Biochemist: The surface this binder covers takes in strands and loops of lincosamide nucleotidyltransferase A/C/D/E from Actinomycetota, and mixes acidic side chains with aromatic rings. The binder is a helical minibinder of 89 residues.

The target sequence is: MAAVMAASGVLAVLSALRAAGVTAWGDGGWGIDALLGTTTREHSDLDLVVLMPELSSVRATLSDIGFGIVLRDWLPAALAVADQASNEVDLHPISPDGIGGGHQELPDGGRFYYPRPVVGEIDGVVVDCVDATTQVLAHQGYTPTEKDLADLLLLRSLTD

The starting binder is: GLEEVRRKTRFIINEYDRIVAGEEAELGARALYELLREVAAEIAAFRASPEVQDLSGSENREVIYMQGFLRRIGRELLTDPELRREVLQ

Structure prediction before any mutation:
């Protein structure tokens, strides 16, 4: 059975990161649900945009709440960590631009821009999340799965 | 499959880092470049296969990242004058 990151687990992670004083924006499937204010499907992982200068603190905080297993290390672009129950948090570090956004350094030497986050909601709790347009742009460059196609339809409805 | 290309890509990244740092590596620049081209072709073939539809979003991004690292390393092997000389010998 594949792991499922339920809303309560997501909020526990975000609460711990907020308590540590570090930046985290919802991205991916949970980012979409946050933009809509409702859960649209089960999600196997939690995707977060974080700041590269804060990455050590993010990792320490996640490890303290059980996410100490490194699943995949593709830094500076991405780092995936897990707990003992195989719940996954995928981190996308960005270098801040000084105006509320930042750039993800890509493996090929390019960069992807994340602008200032927008406000969303998970189970009535206000969260910062990646805006719908940026999430659409982040889906470019690979063949979409059925889940990706469903997510893109939801994102398109938000960018009208 | 995916685990095999992960392992090969990690090996190429680590070998390149050792070469650039002046540390002892298992492969010279020419052999590394040849392996890089082989693995890049393996990843491209994997991306063209129906198995891509079974990947999670995270795994799809991982495949893109691997290709990006290989493109950058391949470019650098052919751009640095000393490394280029070894590759083209």
């Amino acid at each position: 059975m594949a792991a499922v990151m339920a809303a309560s687990g997501v909020l526990a992670v975000l609460s711990a990161l907020r308590a540590a004083g570090v930046t985290a924006w919802g991205d991916g499937g949970w980012g979409i649900d946050a933009l809509l204010g409702t859960t649209t499907r089960e999600h196997s992982d939690l995707d977060l945009v974080v700041l590269m200068p804060e990455l050590s603190s993010v990792r320490a905080t996640l490890s303290d709440i059980g996410f100490g297993i490194v699943l995949r290390d593709w830094l500076p672009a991405a780092l995936a960590v897990a707990d003992q129950a195989s719940n996954e948090v995928d981190l996308h570090p960005i270098s801040p631009d000084g105006i509320g956004g930042g750039h993800q350094e890509l493996p090929d030497g390019g960069r992807f821009y994340y602008p200032r986050p927008v406000v969303g909601e998970i189970d009535g709790v206000v969260v910062d999340c990646v805006d719908a347009t940026t999430q659409v742009l982040a889906h470019q460059g690979y063949t979409p799965t059925e889940k990706d196609l469903a997510d893109l339809l939801l994102l398109r409805s938000l960018t009208d | 499959g995916l685990e095999e290309v992960r392992r090969k890509t990690r090996f190429i990244i680590n070998e390149y880092d050792r070469i650039v740092a002046g540390e002892e590596a298992e492969l010279g620049a020419r052999a590394l470049y040849e392996l890089l081209r082989e693995v890049a072709a393996e990843i491209a073939a994997f991306r063209a296969s129906p198995e891509v539809q079974d990947l999670s979003g995270s795994e799809n991004r991982e495949v893109i990242y691997m290709q990006g690292f290989l493109r950058r390393i391949g470019r650098e092997l052919l751009t640095d004058p000393e490394l280029r000389r070894e590759v083209l010998q």

How do they meet?

Structural biologist: Mostly through binder helix 4, which touches the target's W74, P107 and Y142, while helix 1 also leans on W74. All structures and binding effects here are computed predictions, presumably reasonable guesses, and none is measured.

Biochemist: How would you characterise the effect of R6F+R71M on binding?

Structural biologist: Neutral: predicted binding is essentially unaltered. In helix 1, F6 rests against the target's R72 and W74, replacing an arginine close to a like charge. In helix 4, M71 still touches target D108 but cannot keep the salt bridge. The starting binder remains the current lead.

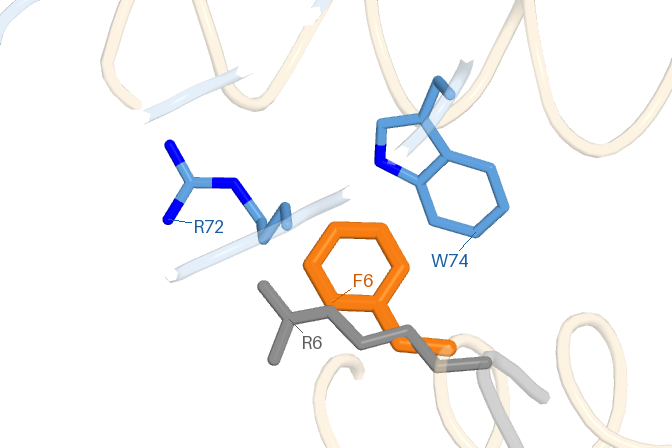
R6F beside target R72 and W74, with the old side chain gray, the new one orange and target residues blue. The close-ups each come from a single predicted structure, whose polar contacts are dashed; some don't hold up in repeat predictions, and the text doesn't count them.

Biochemist: Should Q53T+G68H be considered a downgrade from the current lead?

Structural biologist: Yes, a large predicted downgrade, and the binder cannot be placed reliably. Previously, Q53 only grazes target residues 143 to 146, and G68 grazes target P107 and D108. Histidine may crowd that loop, but neither mutation is tested alone.

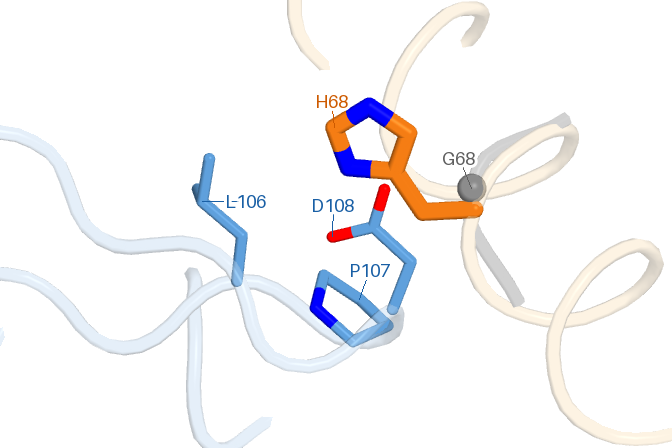
G68H beside target L106, P107 and D108.

Biochemist: What's the binding verdict on R71T?

Structural biologist: Indifferent: no real change is predicted. The short threonine gives up the salt bridge to target D108 and finds no lasting contact. As with methionine, the bridge appears dispensable.

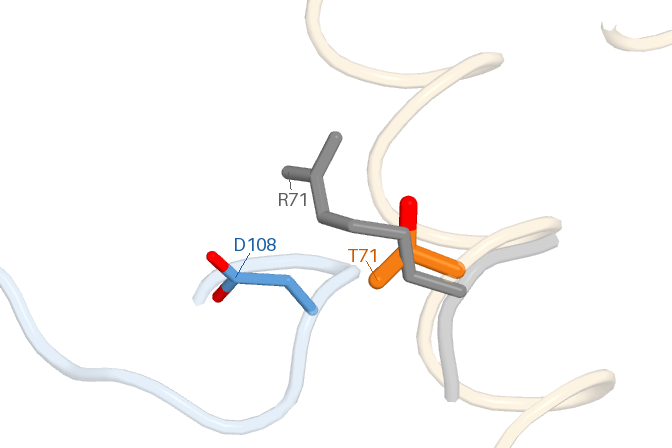
R71T beside target D108.

Biochemist: What effect does I13V+F69H have?

Structural biologist: Favourable: predicted binding improves, and this design becomes the current lead. The smaller V13 in helix 1 lets go of target W74, while H69 in helix 4 lies against target W74 and P107, as phenylalanine does. A polar ring may suit the nearby backbone better, though the credit cannot be divided between the mutations.

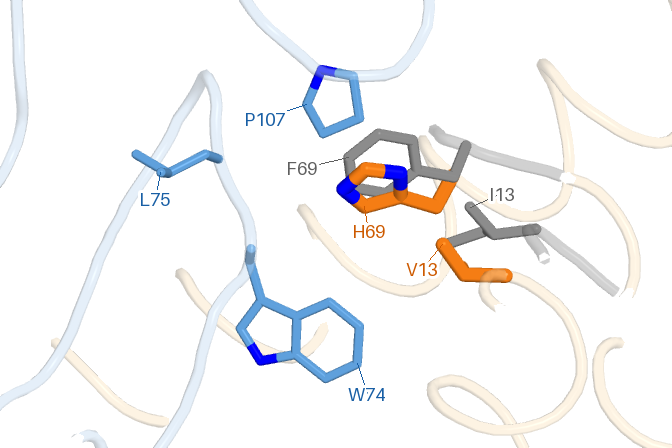
F69H and I13V with target W74, L75 and P107.

Biochemist: Is R10K+L55Y a step down from that lead?

Structural biologist: No, essentially a lateral move in the prediction. K10 preserves arginine's hydrogen bond to the target's D73 backbone and its contact with W74, as another long, positive side chain might. Binder loop position 55 only skims the target with either residue. Neither mutation is kept.

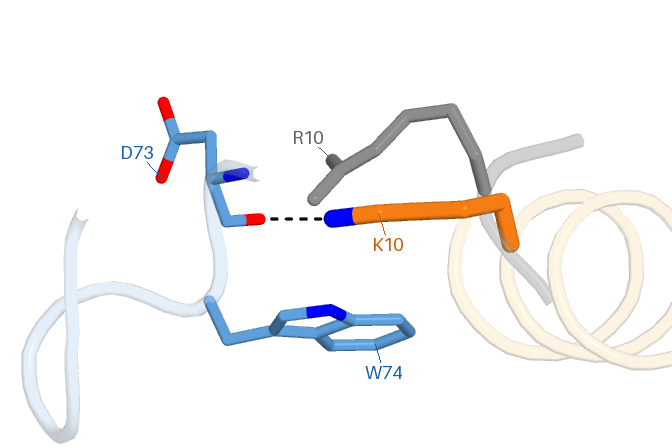
R10K beside target D73 and W74.

Biochemist: What's the verdict on N60W+R61L?

Structural biologist: Unfavourable: much weaker predicted binding, with no dependable placement. In the current lead, N60 rests on target Y142, while R61 forms a salt bridge with target D27 and a hydrogen bond with target Y114. Leucine can make neither bond, and tryptophan's bulk may add to the trouble.

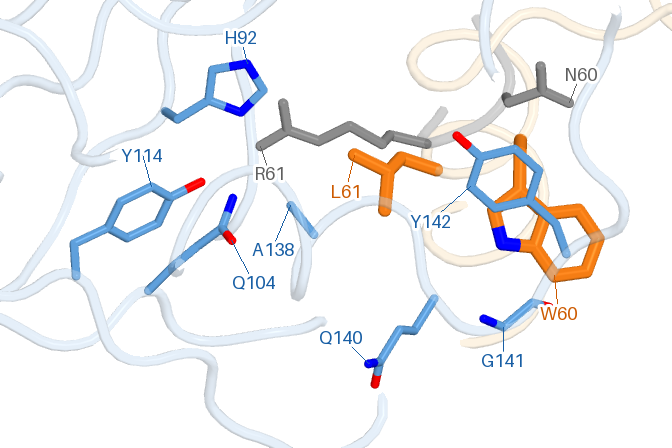
R61L and N60W with target H92, Q104, Y114 and Y142.

Biochemist: How does R61D affect binding?

Structural biologist: Unfavourably: modelled binding suffers. Aspartate loses the links to target D27 and Y114 and merely brushes H92 and Y142. This single mutation suggests that the acidic patch favours arginine's reach and positive charge.

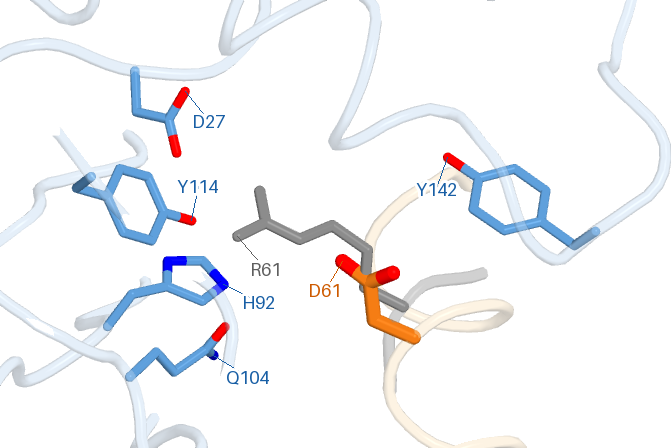
R61D among target D27, H92, Y114 and Y142.

Biochemist: Does G68L+H69W count as a downgrade?

Structural biologist: Yes, a predicted downgrade. L68 presses against target L106, P107 and D108, a loop glycine hardly reaches, and W69 retains the contacts with target W74 and P107. The binder's R72, however, stops packing against P107. The added bulk may disturb how the helix sits.

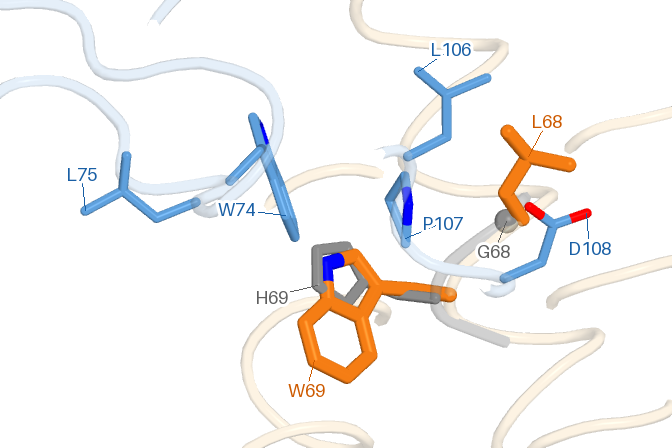
H69W and G68L with target W74, L106, P107 and D108.

Biochemist: And the verdict on N60H?

Structural biologist: Indifferent: no real change is expected. Histidine keeps asparagine's contact with target Y142 and also reaches T145, apparently to little benefit. The current lead keeps N60.

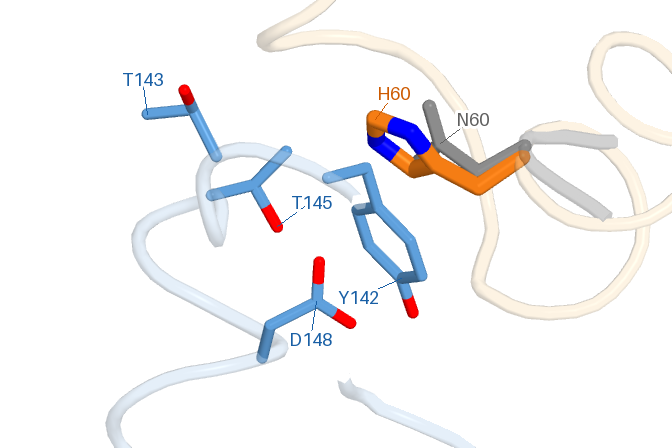
N60H near target Y142, T143, T145 and D148.

Biochemist: How would you characterise H69L+R71K?

Structural biologist: Unfavourable: predicted binding suffers. L69 still meets target W74 and P107, but K71 loses the bridge to target D108, and binder R47 loses its hydrogen bond to the target's G141 backbone. Since R71T is tolerated, suspicion falls on H69L, though this design does not isolate it.

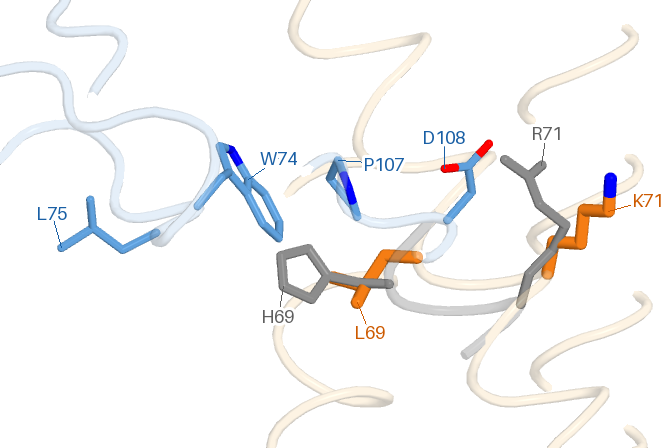
H69L and R71K with target W74, P107 and D108.

Biochemist: Would M66H+H69I be a downgrade?

Structural biologist: No, it is computed to be about level, so the current lead stays. Both positions still touch target W74, and I69 keeps target P107. Several polar links disappear, including binder R61's bridge to target D27. The contacts don't explain why this pair is tolerated, but histidine at 69 appears not to be essential.

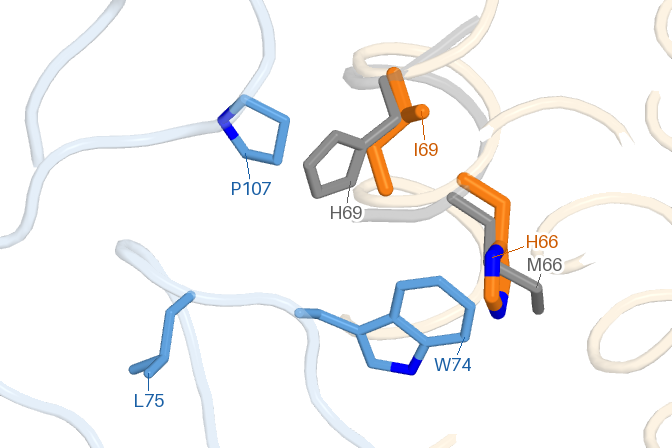
H69I and M66H with target W74, L75 and P107.

Biochemist: What's the binding verdict on R61Q?

Structural biologist: Unfavourable: weaker predicted binding. Glutamine gives up the bonds to target D27 and Y114 and scarcely reaches Y142. A neutral polar side chain falls short too, so aspartate's problem is probably more than charge repulsion.

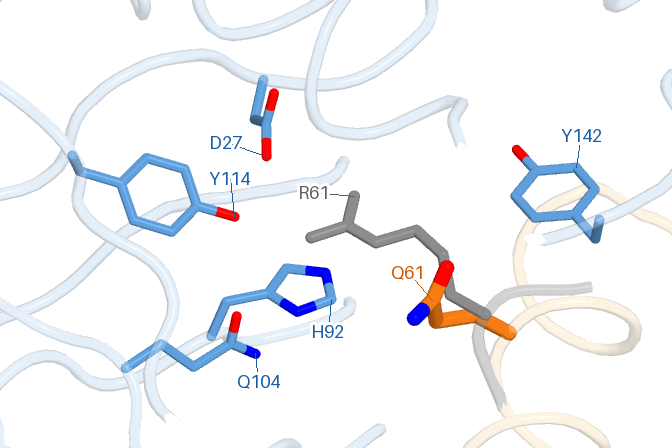
R61Q among target D27, H92, Y114 and Y142.

Biochemist: What does R6K+N60S do to binding?

Structural biologist: Binding is predicted to suffer. K6 largely withdraws from the target's R72, and S60 leaves target Y142, just grazing T145. Binder R47 also loses its bond to target G141. Shortening both side chains may loosen the fit, though their separate shares are unknown.

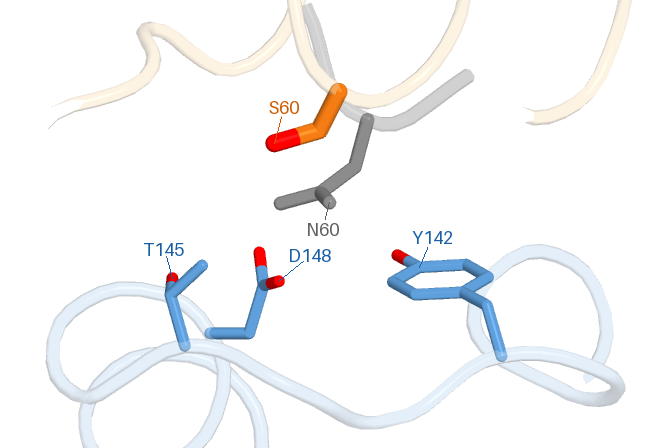
N60S near target Y142, T145 and D148.

Biochemist: Should R61P+R72M be considered a downgrade?

Structural biologist: Yes, a large one in the prediction, which settles on no trustworthy arrangement. Proline cannot bridge to target D27 and may distort helix 4. Methionine cannot replace the hydrogen bond from the binder's R72 side chain to the target's P107 backbone.

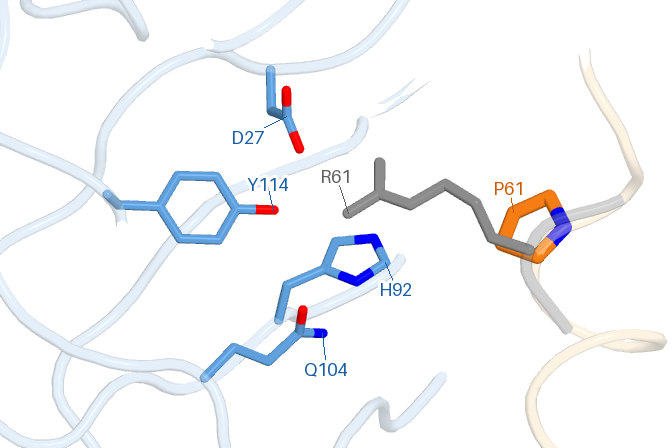
R61P laid onto the earlier design's pose, with target D27, H92, Q104 and Y114.

Biochemist: What's your verdict on I64L?

Structural biologist: Favourable: stronger predicted binding, so L64 joins V13 and H69 in the current lead. Its contact shifts from target Y142 to G141, while binder H69 slips off target W74. Leucine branches farther from the backbone than isoleucine, which may suit both this target loop and the binder's helix.

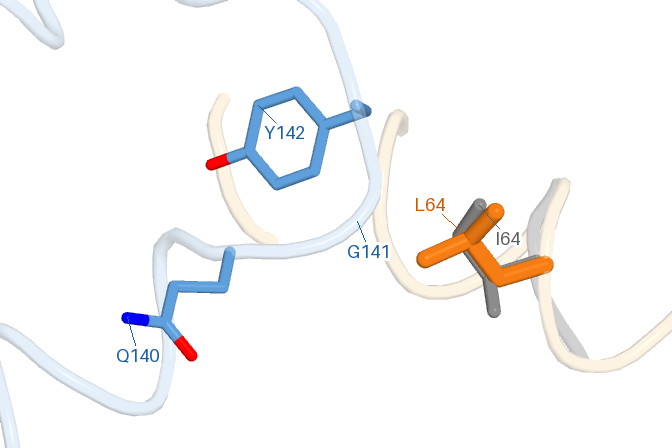
I64L beside target Q140, G141 and Y142.

Biochemist: How would you describe the effect of R61N+Y65T?

Structural biologist: Very unfavourable: predicted binding suffers greatly. N61 loses the bridge to target D27. Y65 lies against target A77, A78 and P107 and hydrogen bonds to Q104, whereas T65 touches only W74 and P107. Both losses plausibly matter, but tyrosine's share is not isolated.

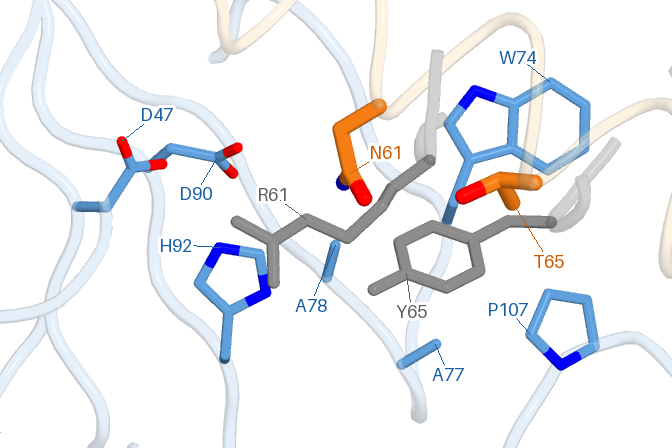
Y65T and R61N with target W74, A77, A78, D90, H92 and P107.

Biochemist: Is L35R+N60S a downgrade from the current lead?

Structural biologist: No, a predicted upgrade, and both mutations are carried forward. Position 35 in helix 2 has no lasting target contact before or after. S60 keeps asparagine's contact with target Y142 this time, and binder H69 regains target W74. Since N60S fares worse alongside R6K in an earlier lead, context probably matters; the contacts don't settle which mutation helps.

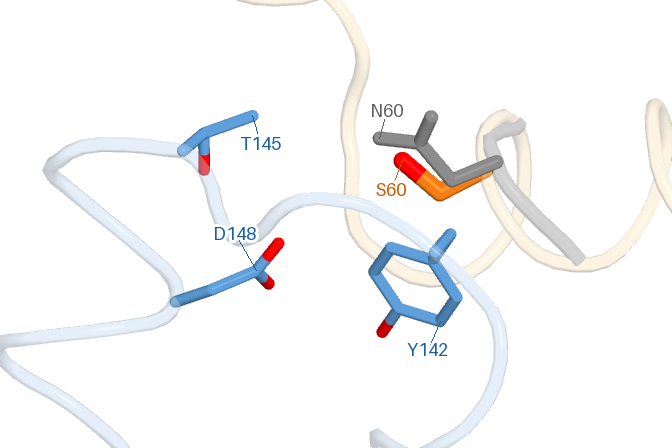
N60S with target Y142, T145 and D148.

Biochemist: What's the binding verdict on S60R+G68L?

Structural biologist: Unfavourable: far weaker predicted binding. R60 keeps target Y142 and adds a hydrogen bond to T145 and a salt bridge to D148, while L68 meets target L106, P107 and D108. Yet binder L64 loses target G141, and binder Y65 loses target P107. The larger side chains may gain their contacts by levering helix 4 out of position.

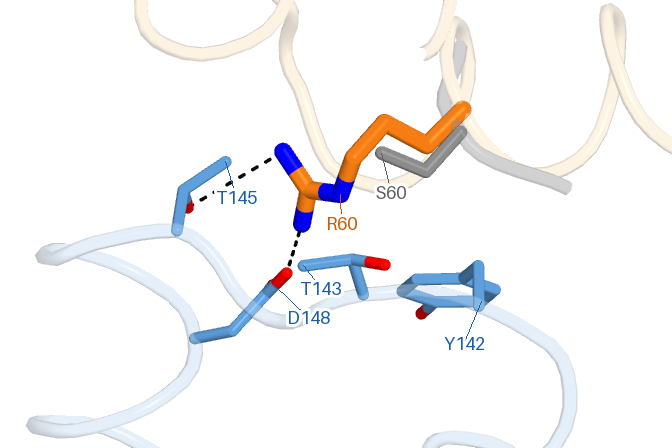
S60R near target Y142, T143, T145 and D148.

Biochemist: Which design comes out best overall?

Structural biologist: The one carrying I13V+L35R+N60S+I64L+F69H, which has a confidently modelled interface and is predicted to bind far better than the start.

Its sequence is: GLEEVRRKTRFIVNEYDRIVAGEEAELGARALYERLREVAAEIAAFRASPEVQDLSGSESREVLYMQGHLRRIGRELLTDPELRREVLQ

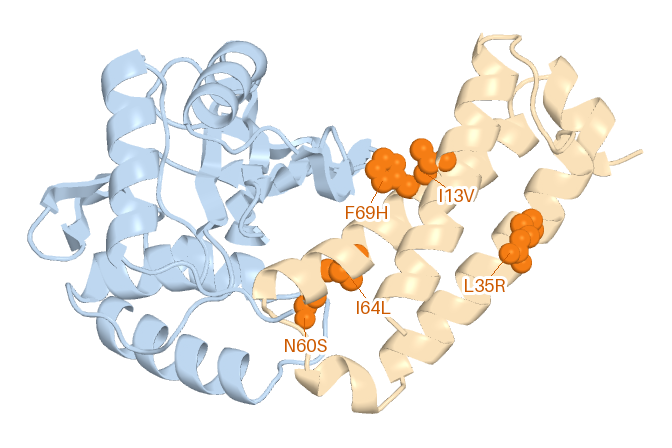
The whole final complex, with the target pale blue, the binder pale orange and side chains that differ from the start as orange spheres.

Biochemist: So what does this target want from a binder?

Structural biologist: The predictions favour a closely seated helix 4. Single mutations give the clearest support to arginine at 61, reaching the acidic patch around target D27, and leucine at 64, against target G141. The best design also keeps a tyrosine at 65, whose ring and hydroxyl suit target A77, A78, P107 and Q104. It surrounds target W74 with binder T9, R10, E62, M66 and H69, and binder arginines 10, 47, 72 and 75 hydrogen bond to the target's backbone.

Position 71 can do without its salt bridge, and position 60 accepts a modest polar side chain, depending on context. The predictions argue against replacing R61 or enlarging G68, although the evidence at 68 comes entirely from paired mutations. They also disfavour bulk that adds new contacts at the expense of the helix's existing packing.